Minibinder variants against bleomycin resistance protein

The target is bacterial bleomycin resistance protein: MIKKSIPQLPSLDLLKSKKFYEEKLGFKTLKEYDDILLLEKDGFELHLWLCDDPSIPQNSSVYYHVDSIDSMYADYNNKGIVHKNAHLSDKPWGMREFYVLDLDGNLLKFGKTIEN

The starting binder is: LSKTKKDFKSNRDYFEYLKREQYRYASGLLDAIVQDTPKKVYYARMAQAVIDAVAELLEDVHGDKSLADDVEAALYSFRDELQKLIDIVNQ

All structures and binding effects here are computed predictions, not experimental measurements.

The first mutant, p.Ala26Gly, alters a residue in binder helix 1 that grazes target Trp93. Predicted affinity falls sharply relative to the starting design, which remains the parent. No reliable pose emerges, so contacts cannot explain the loss, though glycine may loosen the helix in this background.

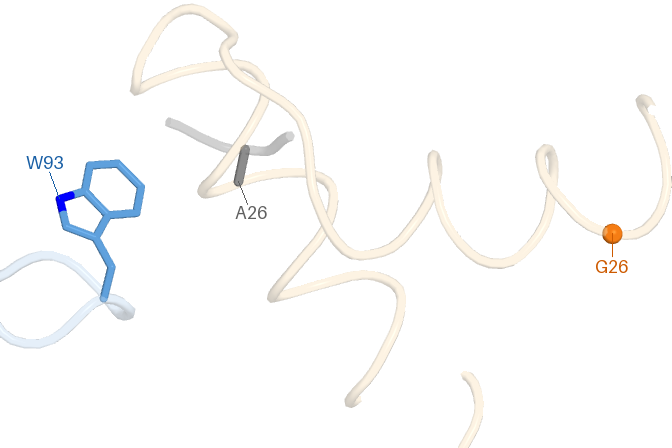
p.Ala26Gly is overlaid on the parent's pose near target Trp93, with the old side chain gray, the new residue orange and the target blue. The close-ups each come from a single predicted structure, whose polar contacts are dashed; only those that persist from model to model count as bonds in the text.

In p.Ser27Asp + p.Glu81Phe, the original serine in helix 1 rests on target Trp93, and the glutamate in helix 3 on target Pro92. The pair is a predicted improvement for binding and becomes the parent. Asp27 forms a salt bridge with target Lys109, while Phe81 lies against the target's Lys91, Pro92 and Trp93. Charge pairing, aromatic packing or both may be responsible.

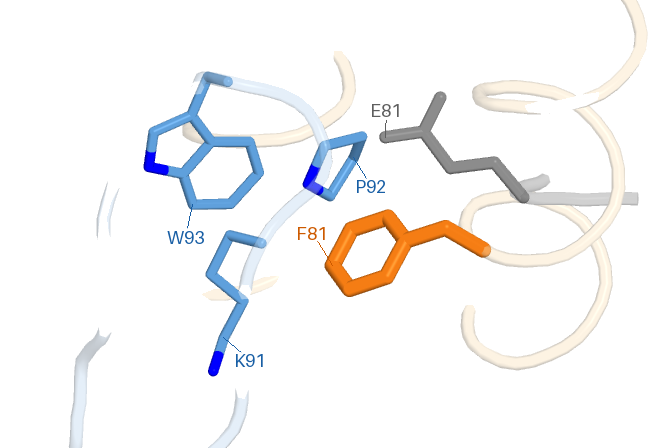
p.Glu81Phe is shown with target Lys91, Pro92 and Trp93.

The mutant p.Thr37Ala + p.Ile88Ser changes a loop threonine that brushes target Gln58 and Asn59, and a helix 3 isoleucine just reaching target Asn85. After these mutations, computed affinity is much lower. Neither new residue holds a steady target contact. Such light contacts hardly explain the drop, so the binder's own fold may suffer.

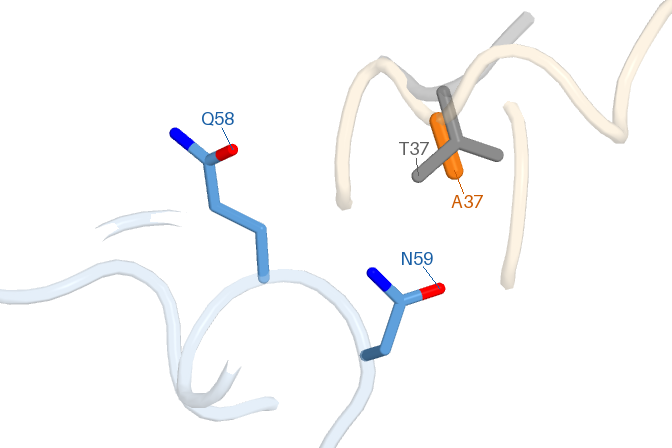
p.Thr37Ala is shown with target Gln58 and Asn59.

In helix 1, p.Ile33Thr replaces a side chain resting against target Asn85. With it, the binder is expected to bind less avidly. Thr33 scarcely reaches that asparagine, suggesting that the larger, nonpolar isoleucine fills the space better.

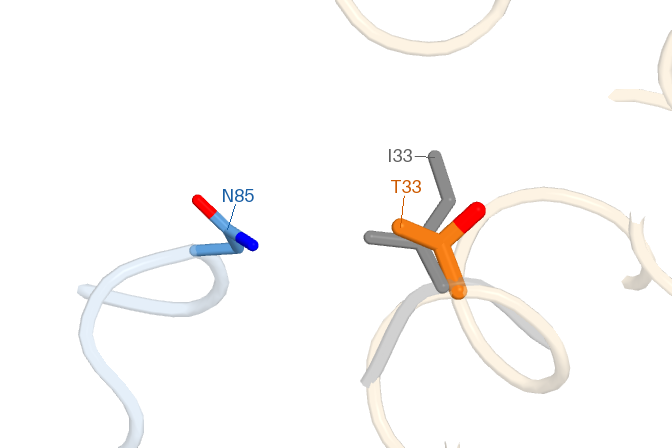
p.Ile33Thr is shown with target Asn85.

Next, p.Thr37Asp + p.Phe81Glu alters the loop threonine near target Gln58 and Asn59 and the ring covering target Lys91, Pro92 and Trp93. The predicted verdict is an impaired binder. Asp37 only skims Asn59, and Glu81 keeps Pro92 alone. Lost aromatic packing is a plausible cause, although the loop mutation may contribute.

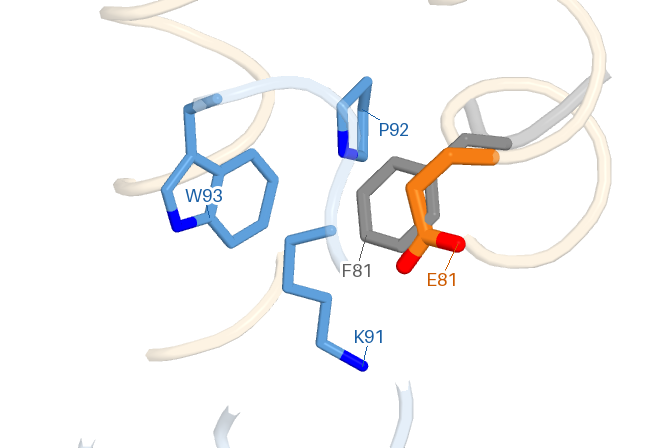
p.Phe81Glu is shown with target Lys91, Pro92 and Trp93.

The mutation p.Asp31Gln replaces a helix 1 aspartate that touches target Leu107 and forms a salt bridge with target Lys109. This mutant is predicted to bind more avidly than the parent and takes its place. Gln31 keeps the leucine contact without the bridge. Since binder Asp27 already pairs with that lysine, a second acid nearby may cost more in repulsion and lost hydration than it returns.

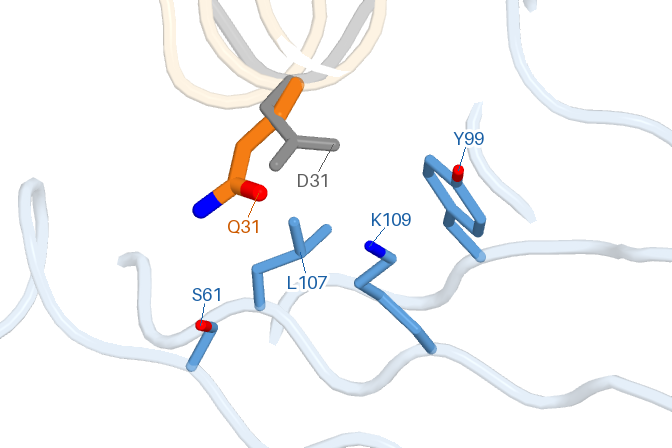
p.Asp31Gln is shown with target Ser61, Tyr99, Leu107 and Lys109.

The mutant p.Leu30Val shortens a helix 1 residue lying against target Tyr99. Modelled affinity decreases relative to the parent. Val30 still meets the tyrosine, but binder Val34 loses its backbone hydrogen bond to target His83 and picks up target Ala86. The shorter, branched side chain may shift how the helix sits.

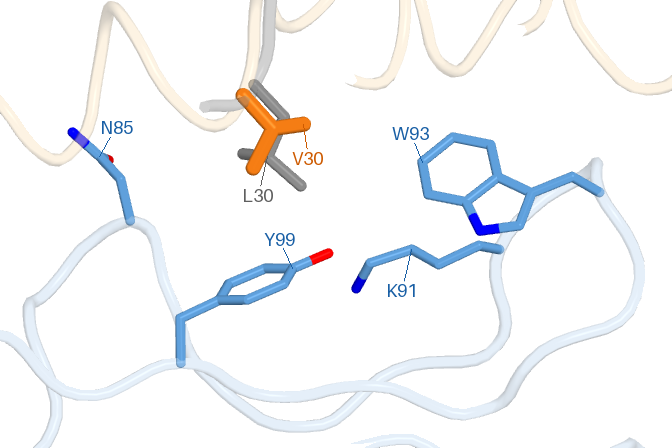
p.Leu30Val is shown with target Asn85, Lys91, Trp93 and Tyr99.

In helix 3, p.Phe78Glu replaces a ring set against target Pro92 and Trp93. The mutation is a large setback for predicted binding. Glu78 retains only the proline, and a carboxylate probably suits this nonpolar loop surface poorly.

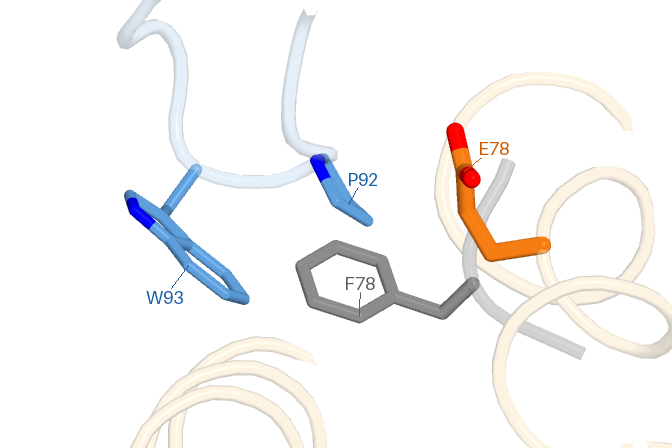
p.Phe78Glu is shown with target Pro92 and Trp93.

The pair p.Ala26Leu + p.Gln31Leu changes helix 1 residues that contact target Trp93 and Leu107, respectively. Afterward, computed affinity is far lower. Leu31 meets target Leu107 and Lys109, but Leu26 only grazes target Pro92 and Trp93, and binder Phe78 loses both. Bulk at position 26 may push the loop away, though neither mutation is tested alone.

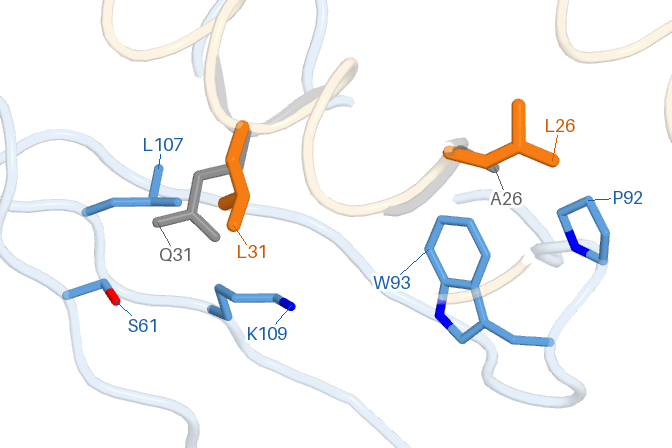
p.Ala26Leu + p.Gln31Leu is shown with target Pro92, Trp93, Leu107 and Lys109.

The mutant p.Asp27Ser + p.Gln35Lys also alters helix 1. Asp27 touches target Trp93 and pairs with target Lys109, close to the like charge of target Glu97. Gln35 contacts target Leu107 and hydrogen-bonds to the target backbone at Gln58, Ser60 and Gly105. With both mutations, the binder is expected to bind less avidly. Ser27 keeps only Trp93, while Lys35 retains the backbone bonds and adds one to target Pro57. The lost salt bridge may outweigh that addition, and binder Val34 also leaves Leu107.

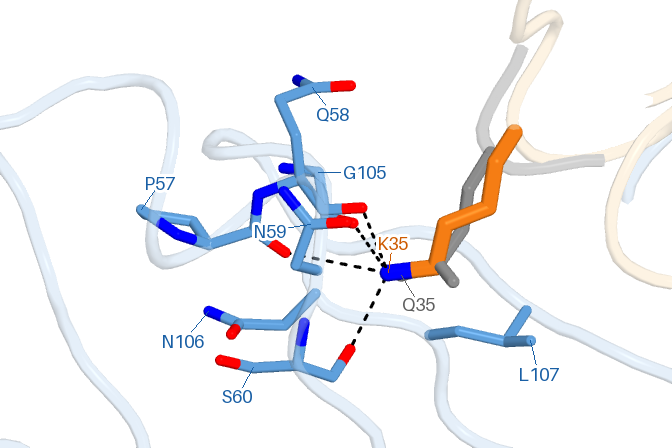
p.Gln35Lys is shown with target Pro57, Gln58, Ser60, Gly105 and Leu107.

In p.Val34Arg + p.Phe78Ile, the original valine nestles among target His83, Leu101 and Leu107, and the phenylalanine covers target Pro92 and Trp93. The computed verdict is a severely impaired binder. There is no dependable pose to inspect. A long, charged arginine may not fit the valine's site, and losing the ring could also matter.

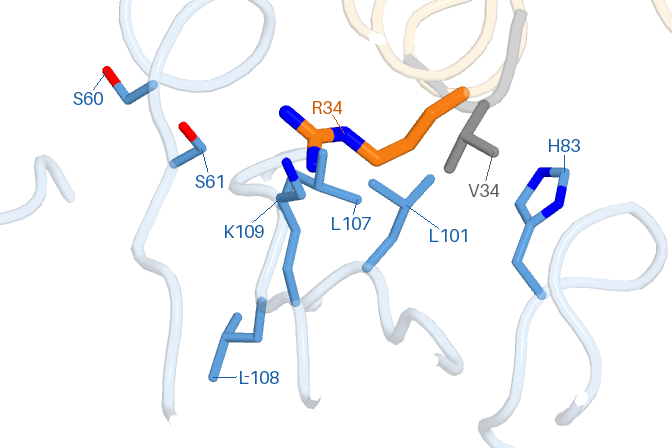
p.Val34Arg is overlaid on the parent's pose near target His83, Leu101 and Leu107.

The pair p.Asp27Ser + p.Gln35Arg again replaces the partner of target Lys109 and the glutamine bonded to the target backbone. This mutant is predicted to bind less avidly than the parent. Arg35 keeps those bonds and adds packing against target Gln58 and Asn59. As before, the salt bridge disappears and binder Val34 loses target Leu107, and either loss could be to blame.

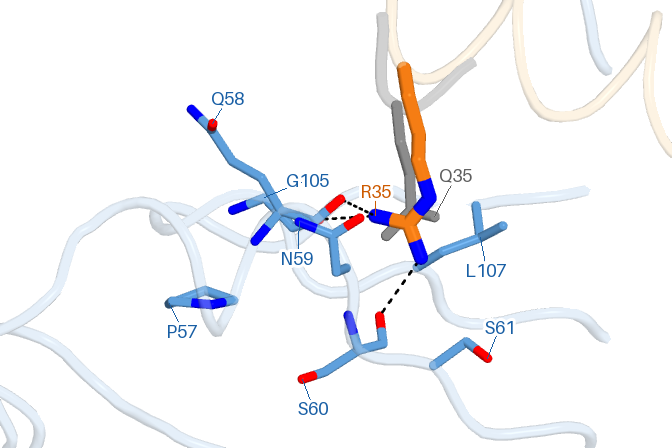
p.Gln35Arg is shown with target Gln58, Asn59, Ser60, Gly105 and Leu107.

The mutation p.Ser77Trp enlarges a helix 3 residue at the edge of target Pro92. Predicted affinity drops steeply relative to the parent. Trp77 now presses on the proline, but binder Phe78 loses target Trp93, suggesting that the added bulk disrupts more useful packing.

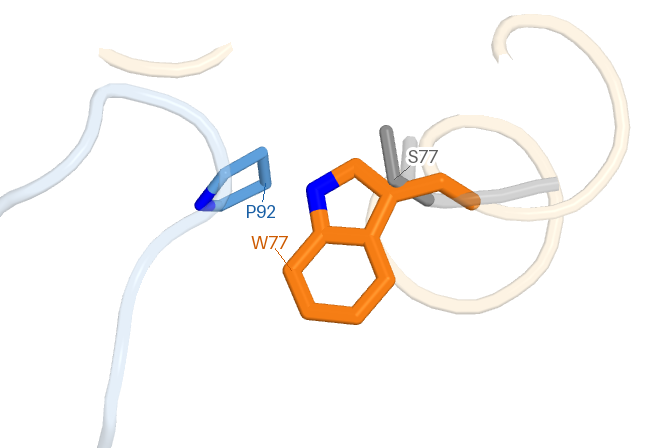
p.Ser77Trp is shown with target Pro92.

The mutant p.Asp27Tyr + p.Ile88Leu replaces the aspartate beside target Trp93 and Lys109 and the isoleucine brushing target Asn85. Together they are a major setback for modelled binding. Tyr27 keeps Trp93 but trades the salt bridge for a hydrogen bond, Leu88 stays marginal, and binder Phe78 loses Trp93. Lost charge pairing and crowding are plausible causes, though Leu88 may share the blame.

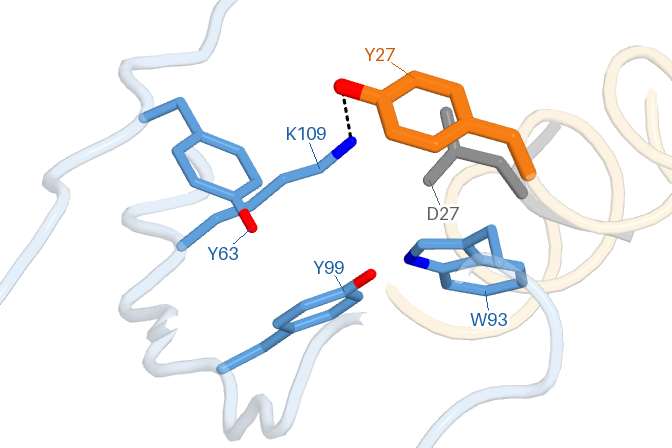
p.Asp27Tyr is shown with target Tyr63, Trp93, Tyr99 and Lys109.

The mutation p.Gln35Thr shortens the side chain bonded to the backbone of target Gln58, Ser60 and Gly105. After it, predicted affinity is much lower. Thr35 still touches target Leu107 but makes none of those bonds, probably because it cannot reach.

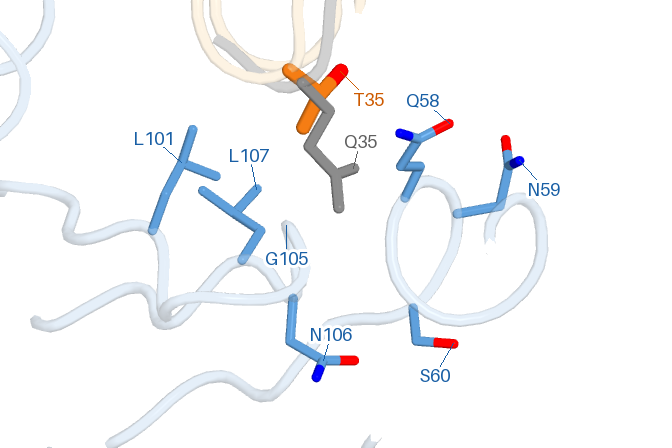
p.Gln35Thr is shown with target Gln58, Ser60, Gly105 and Leu107.

In p.Ala26Gly + p.Phe78Tyr, both original residues lean on target Trp93, and the phenylalanine also on target Pro92. With this pair, the binder is expected to bind more avidly, and both mutations are kept. Gly26 only grazes the tryptophan, and Tyr78 retains just the proline, so the contacts do not explain the gain. Since the glycine alone fares badly in the starting design, its effect seems to depend on its surroundings, perhaps by leaving room for the tyrosine.

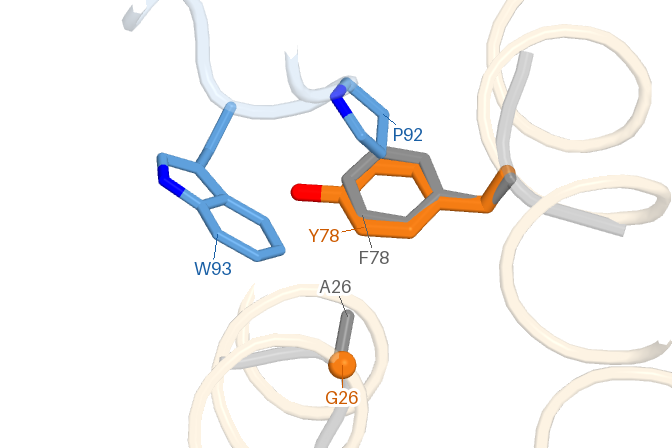
p.Ala26Gly + p.Phe78Tyr is shown with target Pro92 and Trp93.

The best design overall, predicted to bind far better than the start, carries p.Ala26Gly + p.Ser27Asp + p.Asp31Gln + p.Phe78Tyr + p.Glu81Phe: LSKTKKDFKSNRDYFEYLKREQYRYGDGLLQAIVQDTPKKVYYARMAQAVIDAVAELLEDVHGDKSLADDVEAALYSYRDFLQKLIDIVNQ

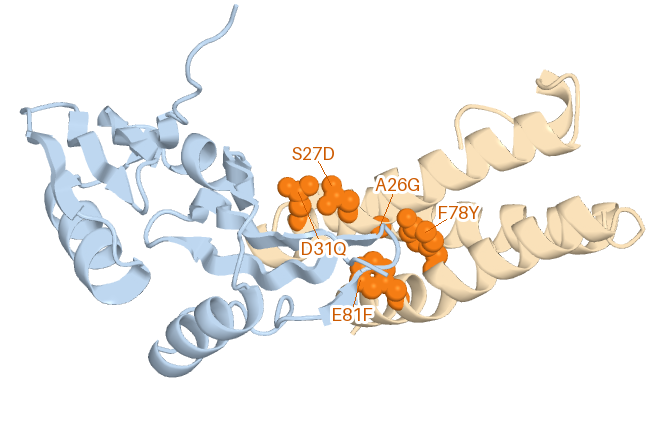
The final complex is shown with the target pale blue, the binder pale orange and side chains that differ from the start as orange spheres.

The predictions favor a binder whose helix 1 combines close nonpolar packing with specific polar contacts. Leu30 meets target Tyr99, Ile33 meets target Asn85, and the small Val34 fits among target His83, Leu101 and Leu107. The preferred polar residues are an aspartate at 27 for target Lys109, a neutral glutamine at 31, and a glutamine at 35, long enough to reach the target backbone. On helix 3, the predictions favor aromatic rings at 78 and 81 against the target's Pro92 and Trp93 loop, with Gly26 supported only alongside Tyr78.

They argue against bulk at binder positions 26 and 77, acids at 78 and 81, and shorter side chains at 30, 33 and 35. On the weaker evidence of paired mutations, they also discourage positive charge at 34 or 35 and the replacement of binder Asp27, Thr37 or Ile88.